Biochemist: The target is a putative metal dependent phosphohydrolase from an unclassified Certrevirus.

Target sequence: MDDAYLQRHGLSSRVIDGITRLTKVKDQHPEHYLRGILESYDACRVKLADLRHNTDIRRLKGLREKDLQRMAKYHTMHTQIKDMIQWYENNPVLWYPHETAWERERDQYVEKIIKEFE

Starting minibinder: MSEKEKEAIRLLEEIERKMKNSPYKDAKVIVSMSKSYINDIKTGKADDVEFILKFAQQLLKYVEKVEEKSN

Predicted starting complex, target first:
Amino acid sequence: MDDAYLQRHGLSSRVIDGITRLTKVKDQHPEHYLRGILESYDACRVKLADLRHNTDIRRLKGLREKDLQRMAKYHTMHTQIKDMIQWYENNPVLWYPHETAWERERDQYVEKIIKEFE
Amino acid sequence: MSEKEKEAIRLLEEIERKMKNSPYKDAKVIVSMSKSYINDIKTGKADDVEFILKFAQQLLKYVEKVEEKSN
């Protein structure tokens, strides 16, 4: 999928969708948050950059168990998002006969990613 | 390969060796993180090698404490 395709579908709708997917809702189940991100190429790209900025441990004097658990969570999400980005880049929607066929394969791949890291 | 990259890989490989057969509850995820960072370095995808090196240093200290408690 190239940037020209995404731009043809309206930048303001794309921006609103991205903000919505990246905004955590109070008491939202973590799997639901992740699924919302994986279902959008744009959200994946933005979240990947955000994860790199939020995992800086250079100021820590040592790892506590909660620090390790936080880093493991971010590493898992980073890996999941990188895998999904690669799927999007290898499966442009325009190569499919129907957009619904592409969406079905996308959704199946999202479920594969979530299940693999359970 | 830079000296920092070589040192990071050395530490991450030691972490893998310590955790590969460990009964520690997070051993599998520690191995997964270590393998992922090694792969990023070897394939040129590592954006911040200094971060990876510092993380590896702290993670090895953590893993050594885990092994100590197992005794």
């Amino acid at each position: 999928m190239d940037d020209a395709y995404l731009q043809r579908h309206g930048l303001s709708s794309r921006v609103i969708d991205g903000i919505t997917r990246l905004t955590k809702v109070k008491d939202q189940h973590p799997e639901h948050y992740l699924r919302g991100i994986l279902e959008s190429y744009d959200a994946c790209r933005v979240k990947l950059a955000d994860l790199r900025h939020n995992t800086d441990i250079r100021r820590l004097k040592g790892l506590r168990e909660k620090d390790l658990q936080r880093m493991a969570k971010y590493h898992t999400m980073h890996t999941q998002i990188k895998d999904m980005i690669q799927w999007y880049e290898n499966n442009p929607v325009l190569w499919y006969p129907h957009e619904t066929a592409w969406e079905r394969e996308r959704d199946q791949y999202v479920e594969k990613i979530i299940k693999e890291f359970e | 390969m830079s000296e920092k990259e070589k040192e990071a890989i050395r530490l991450l490989e030691e972490i893998e060796r310590k955790m590969k057969n460990s009964p520690y509850k997070d051993a599998k995820v520690i191995v997964s993180m270590s393998k992922s960072y090694i792969n990023d370095i070897k394939t040129g995808k590592a954006d911040d090698v200094e971060f990876i090196l510092k993380f590896a240093q702290q993670l090895l200290k953590y893993v050594e404490k885990v092994e100590e408690k197992s005794n």

Structural biologist: All structures and outcomes here are predictions and may not reflect real binding.

Biochemist: Judge p.Phe55Ile, in the binder's third helix: does binding drop?

Structural biologist: No, predicted binding holds steady. Isoleucine covers target Ile57 and Met71 as phenylalanine does, so a branched hydrophobic side chain seems adequate here, although binder Phe51 loses touch with target Thr55. The parent sequence, our best so far, stays unchanged.

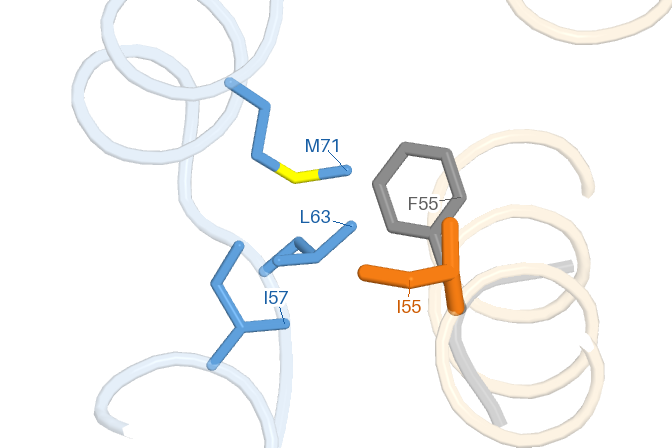
Mutation p.Phe55Ile beside target Ile57, Leu63 and Met71, with the old side chain gray, the new one orange and target residues blue. The close-ups each come from a single predicted structure, whose polar contacts are dashed; the text counts only contacts that most of the models share.

Biochemist: Do p.Ser32Asp and p.Tyr62His undermine what the parent sequence does well?

Structural biologist: Yes, predicted binding weakens, with no reliable placement on the target. In the parent, Ser32 only grazes target His75, while Tyr62 rests against target Leu63, Glu65 and Leu68. A smaller, more polar histidine may cover those leucines poorly, but either mutation could be responsible.

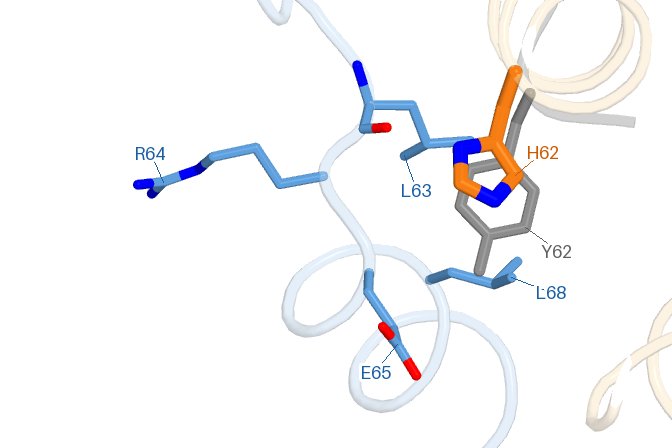
Mutation p.Tyr62His with target Leu63, Glu65 and Leu68.

Biochemist: What's the verdict on p.Tyr24Phe, p.Ile30Ala, p.Phe51Glu and p.Leu59Ile?

Structural biologist: Unfavorable, with weaker predicted binding and an uncertain pose. Binder Tyr24 skims target Leu68, Ile30 leans on it, and Leu59 meets target Leu63. Glutamate at 51 brings negative charge to where phenylalanine contacts target Thr55, Asp56, Ile57 and Met71, one plausible cost among several.

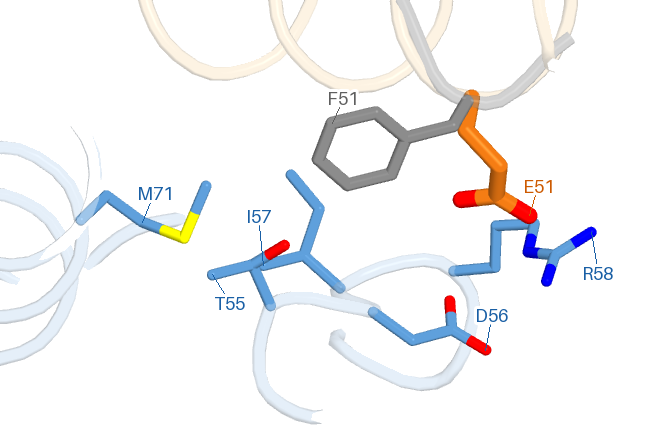
Mutation p.Phe51Glu, overlaid on the parent's pose, near target Asp56, Ile57 and Met71.

Biochemist: If p.Met33Val were built, would it beat the parent sequence?

Structural biologist: Probably not; it is predicted to fall short, and its placement is unclear. Met33 extends from the binder's second helix to target Ala72 and His75. Valine may be too short to reach, and it also suits helices less well.

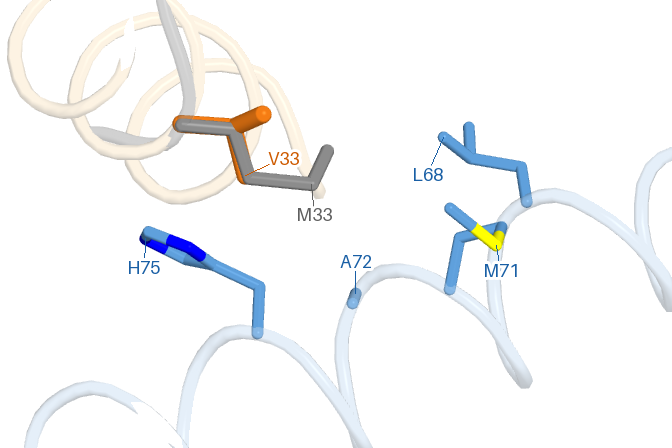
Mutation p.Met33Val, overlaid on the parent's pose, facing target Ala72 and His75.

Biochemist: With p.Met33Phe, does the binder become less sticky?

Structural biologist: Yes, less sticky in the prediction, again without a trustworthy pose. Since both smaller and larger hydrophobic replacements do worse, methionine's slender, flexible shape may be what fits against target Ala72 and His75.

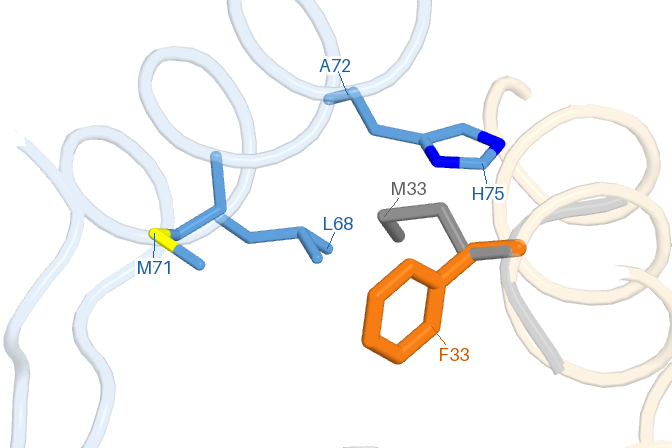
Mutation p.Met33Phe, overlaid on the parent's pose, facing target Ala72 and His75.

Biochemist: Does combining p.Lys25Phe, p.Tyr37Glu, p.Asp40Leu and p.Leu59Ile lose or gain affinity?

Structural biologist: It loses predicted affinity, and no arrangement is convincing. Binder Lys25 and Asp40 form salt bridges with target Glu65 and Lys82, which uncharged replacements cannot keep. Binder Tyr37 brushes target Met71 and Leu59 touches target Leu63, so the cost could also lie there.

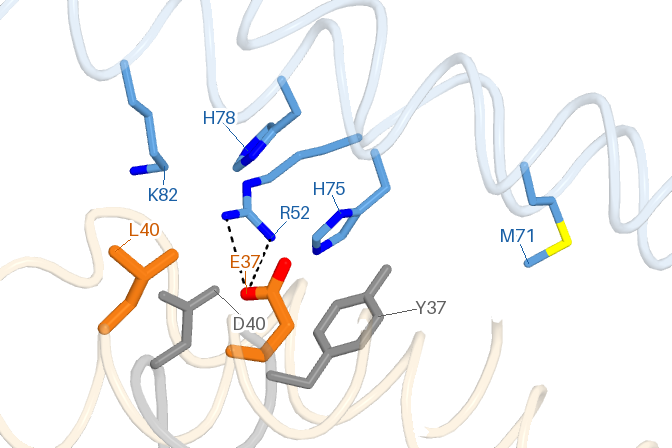
Mutations p.Tyr37Glu and p.Asp40Leu near target Met71, His75 and Lys82.

Biochemist: Judge p.Lys25Arg, p.Asp48Val, p.Phe51Leu and p.Phe55Val: does binding drop?

Structural biologist: Yes, predicted binding drops, leaving the pose in doubt. Arginine retains the charge facing target Glu65, but valine cannot replace binder Asp48's salt bridge to target Arg58. Shrinking both phenylalanines may also leave target Ile57 and Met71 poorly covered.

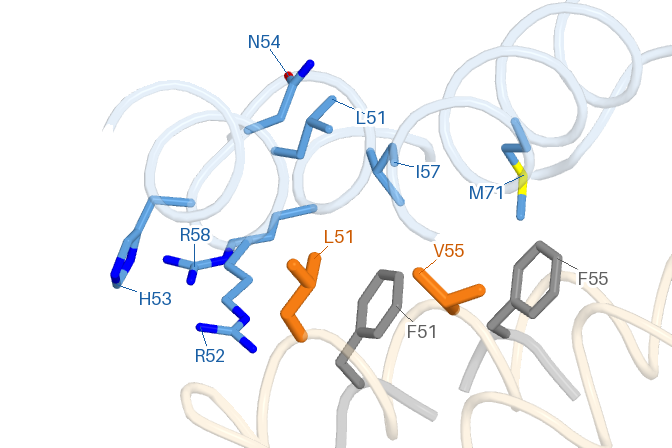
Mutations p.Phe51Leu and p.Phe55Val near target Ile57, Arg58 and Met71.

Biochemist: Does p.Gln58Tyr undermine the parent sequence?

Structural biologist: No, it builds on it, with stronger predicted binding. Glutamine, in the binder's third helix, touches target Leu63 and hydrogen-bonds to the backbone of target Leu60. Tyrosine keeps both and spreads across target Ile57, Leu60, Lys61 and Gly62. A broad ring with a polar tip apparently suits this loop's hydrophobic side chains and accessible backbone. This becomes the parent sequence.

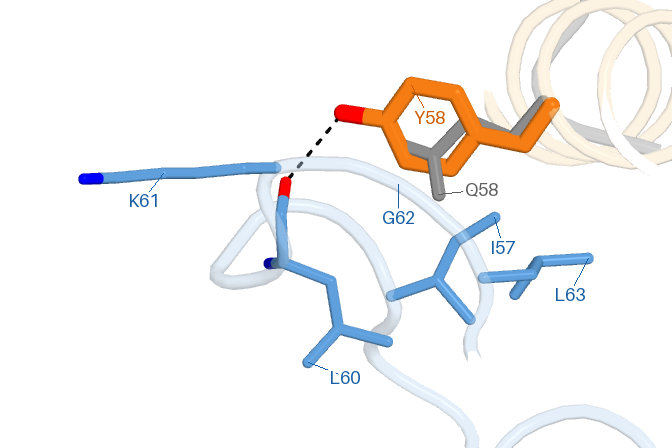
Mutation p.Gln58Tyr against target Ile57, Leu60, Lys61, Gly62 and Leu63.

Biochemist: What's the verdict on p.Ile30Lys with p.Phe55Tyr?

Structural biologist: Unfavorable, with far weaker predicted binding and no dependable pose. Binder Ile30 contacts target Leu68, and Phe55 sits among target Ile57, Leu63 and Met71. Burying a charge or a hydroxyl in such greasy surroundings is probably costly, though I cannot separate the two.

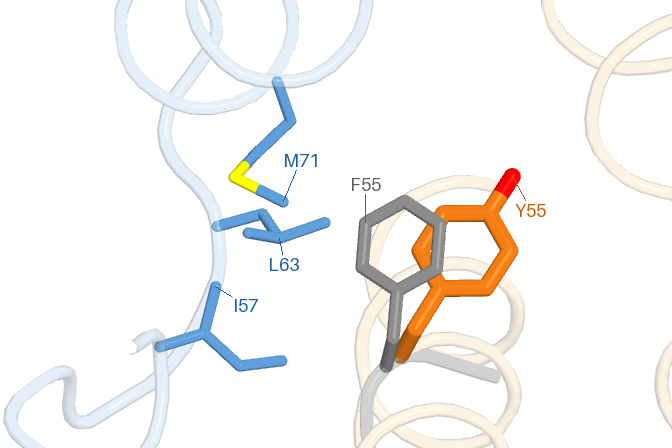
Mutation p.Phe55Tyr, overlaid on the parent's pose, among target Ile57, Leu63 and Met71.

Biochemist: Would p.Met33Ile, p.Ser36Ala, p.Tyr58Leu and p.Leu59Gln together beat the parent sequence?

Structural biologist: Probably not; they are predicted to fall far short, with the placement unresolved. The variant gives up the methionine facing target Ala72, serine's hydrogen bond to target His75, the tyrosine spanning the target loop, and a hydrophobic partner for target Leu63. Any of these could matter.

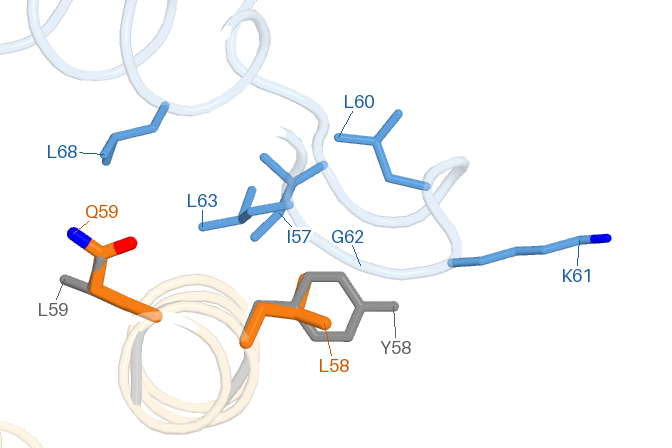
Mutations p.Tyr58Leu and p.Leu59Gln, overlaid on the parent's pose, near target Leu60, Leu63 and Leu68.

Biochemist: Does p.Ser36Asp make the binder less sticky?

Structural biologist: Yes, it is predicted to be less sticky, and its position is uncertain. Ser36, in the binder's second helix, hydrogen-bonds to target His75. Aspartate could do that too, so the contacts don't explain the loss.

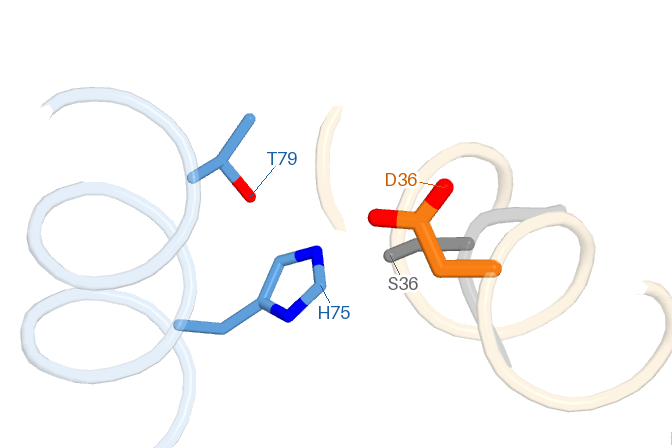
Mutation p.Ser36Asp near target His75 and Thr79.

Biochemist: Do p.Val29Leu, p.Ser36Asp, p.Tyr37His and p.Phe51Tyr together lose or gain affinity?

Structural biologist: They gain predicted affinity, and all four enter the parent sequence. Leucine reaches target Ala72, which valine only skims. Asp36 and His37 each touch and hydrogen-bond to target His75, where serine offers just the bond and tyrosine just the contact. Binder Tyr51 keeps target Ile57 but trades Thr55 and Met71 for Arg52. Binder Tyr58 picks up target Met71 and moves its hydrogen bond to the Gly62 backbone. No mutation earns sole credit, but Asp36's effect evidently depends on its company.

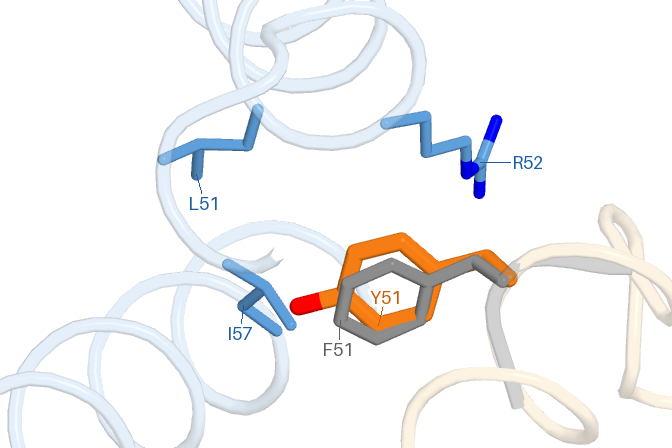
Mutation p.Phe51Tyr near target Arg52 and Ile57, with the old binder overlaid on the new pose.

Biochemist: Judge p.Tyr24Ile, p.Asp47Glu, p.Tyr58Glu and p.Lys65Ser: does binding drop?

Structural biologist: Yes, predicted binding drops sharply. Binder Glu47 keeps the salt bridge to target Arg52, adds another to Lys82 and hydrogen-bonds to His78. However, binder Glu58 only grazes target Leu63, abandoning tyrosine's contacts with Leu60, Gly62 and Met71. Binder Ser65 loses lysine's hold on target Leu63, and Ile24 loses tyrosine's light touch on target Glu65 and Leu68. The added polar contacts apparently cannot compensate.

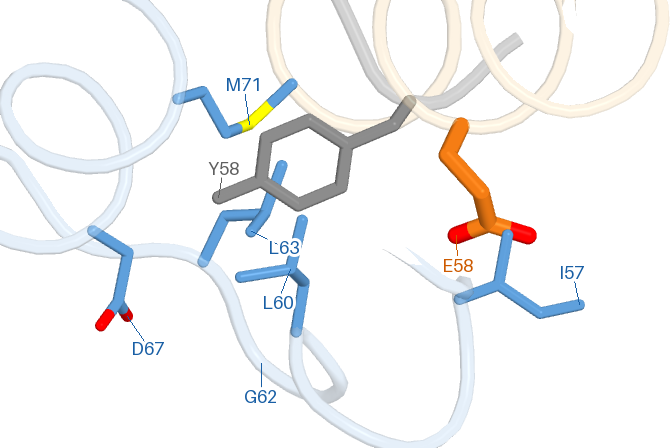
Mutation p.Tyr58Glu near target Leu60, Gly62, Leu63 and Met71.

Biochemist: Does p.Met33Gln undermine the parent sequence?

Structural biologist: Yes, severely, according to the prediction, which finds no credible pose. Glutamine is flexible and nearly methionine's length, but polar. The spot beside target Ala72 and His75 therefore seems to need hydrophobic character as well as shape.

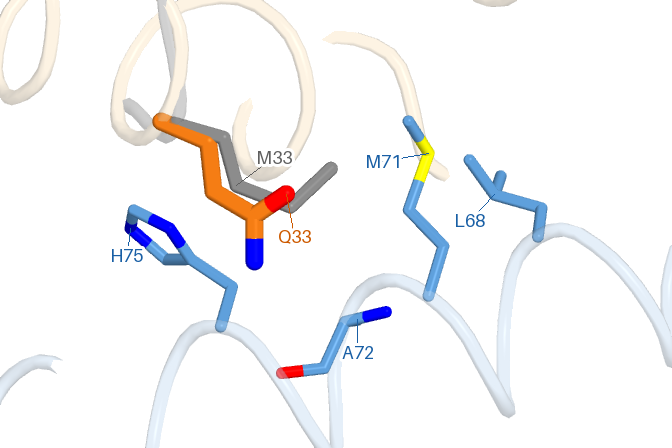
Mutation p.Met33Gln, overlaid on the parent's pose, facing target Ala72 and His75.

Biochemist: What's the verdict on p.Asp26Ser with p.Lys69Glu?

Structural biologist: Favorable: predicted binding improves, and both are kept. In a binder loop, position 26 trades contacts with target Leu68 and Gln69 for a hydrogen bond to target Glu65. Binder Tyr24 also bonds to that glutamate, while Lys25 still touches it but loses its salt bridge. Removing a nearby negative charge may help. Binder position 69 makes no lasting contact either way, though it could contribute indirectly.

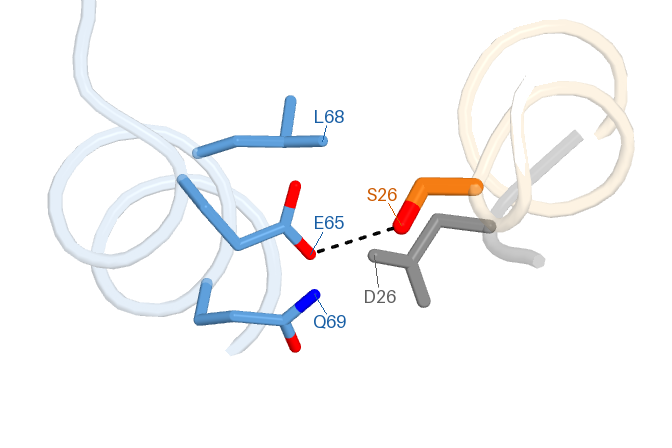
Mutation p.Asp26Ser near target Glu65, Leu68 and Gln69.

Biochemist: Would p.Ser34Ala with p.Ile38Leu beat the parent sequence?

Structural biologist: Most likely, yes; predicted binding improves, and both are carried forward. Neither position consistently touches the target before or after, so contacts offer no explanation. Alanine and leucine favor helices more than the residues they replace, and may steady the binder's second helix.

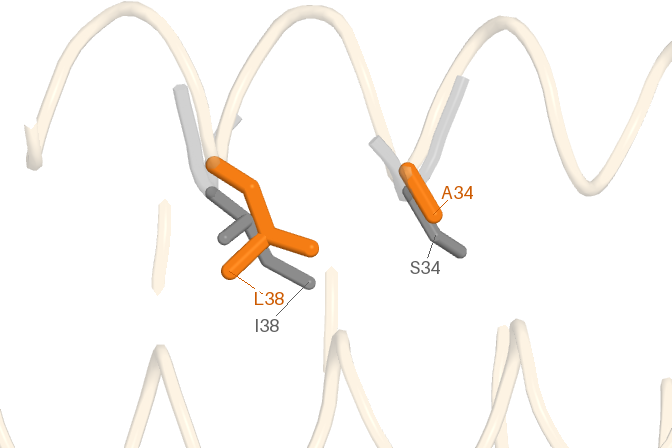
Mutations p.Ser34Ala and p.Ile38Leu, with no target residue close enough to draw.

Biochemist: With p.Tyr24Pro and p.Phe55Leu, does the binder become less sticky?

Structural biologist: Yes, far less sticky in the prediction. Proline loses tyrosine's hydrogen bond to target Glu65, and leucine keeps target Met71 but loses phenylalanine's contact with His75. Binder Lys25 also lets go of target Glu65, and Lys45 and Asp47 of target Lys82. Isoleucine at 55 is tolerated in the starting design, so I cannot simply blame the missing ring.

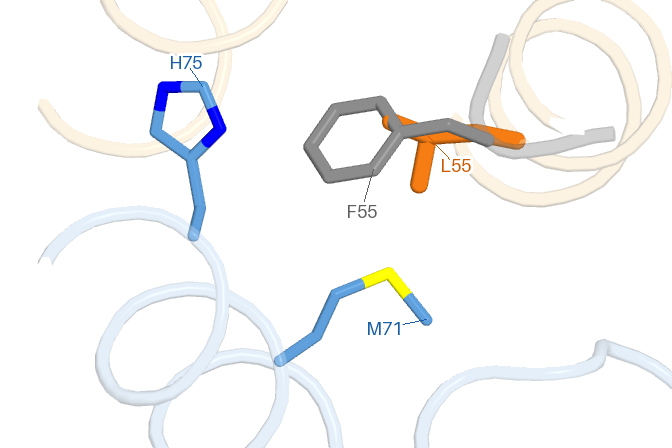
Mutation p.Phe55Leu beside target Met71 and His75.

Biochemist: Which design is best overall?

Structural biologist: The parent sequence from the p.Ser34Ala and p.Ile38Leu step, with a confidently modelled interface and far better predicted binding than the start.

Its sequence: MSEKEKEAIRLLEEIERKMKNSPYKSAKLIVSMAKDHLNDIKTGKADDVEYILKFAQYLLKYVEKVEEESN

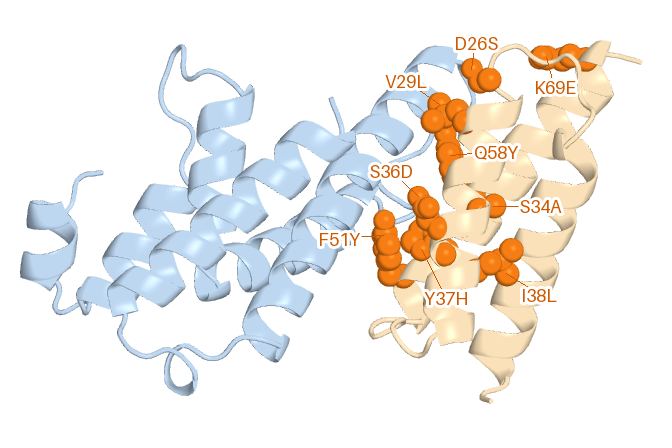
The final complex, with the target pale blue, the binder pale orange and side chains that differ from the start as orange spheres.

Biochemist: What does this target want from a binder?

Structural biologist: The predictions favor a hydrophobic center: binder Leu29, Ile30, Met33, Phe55 and Leu59 over target Leu68, Met71, Ala72 and His75, with Tyr58 and Tyr62 flanking target Leu63. The clearest single-residue evidence supports flexible methionine at 33 and tyrosine at 58.

Around that center, they favor hydrogen-bonding Tyr24 and Ser26 facing target Glu65, and Asp36 accompanied by His37 at target His75. Binder Tyr51 lies against target Arg52, and acidic residues at 40, 47 and 48 meet target Arg52 and Lys82.

They argue against branched, aromatic or polar replacements at 33, and against introducing Asp36 alone. Less certainly, because those mutations come in groups, they discourage shrinking Tyr58 or putting charged or polar groups into the hydrophobic center.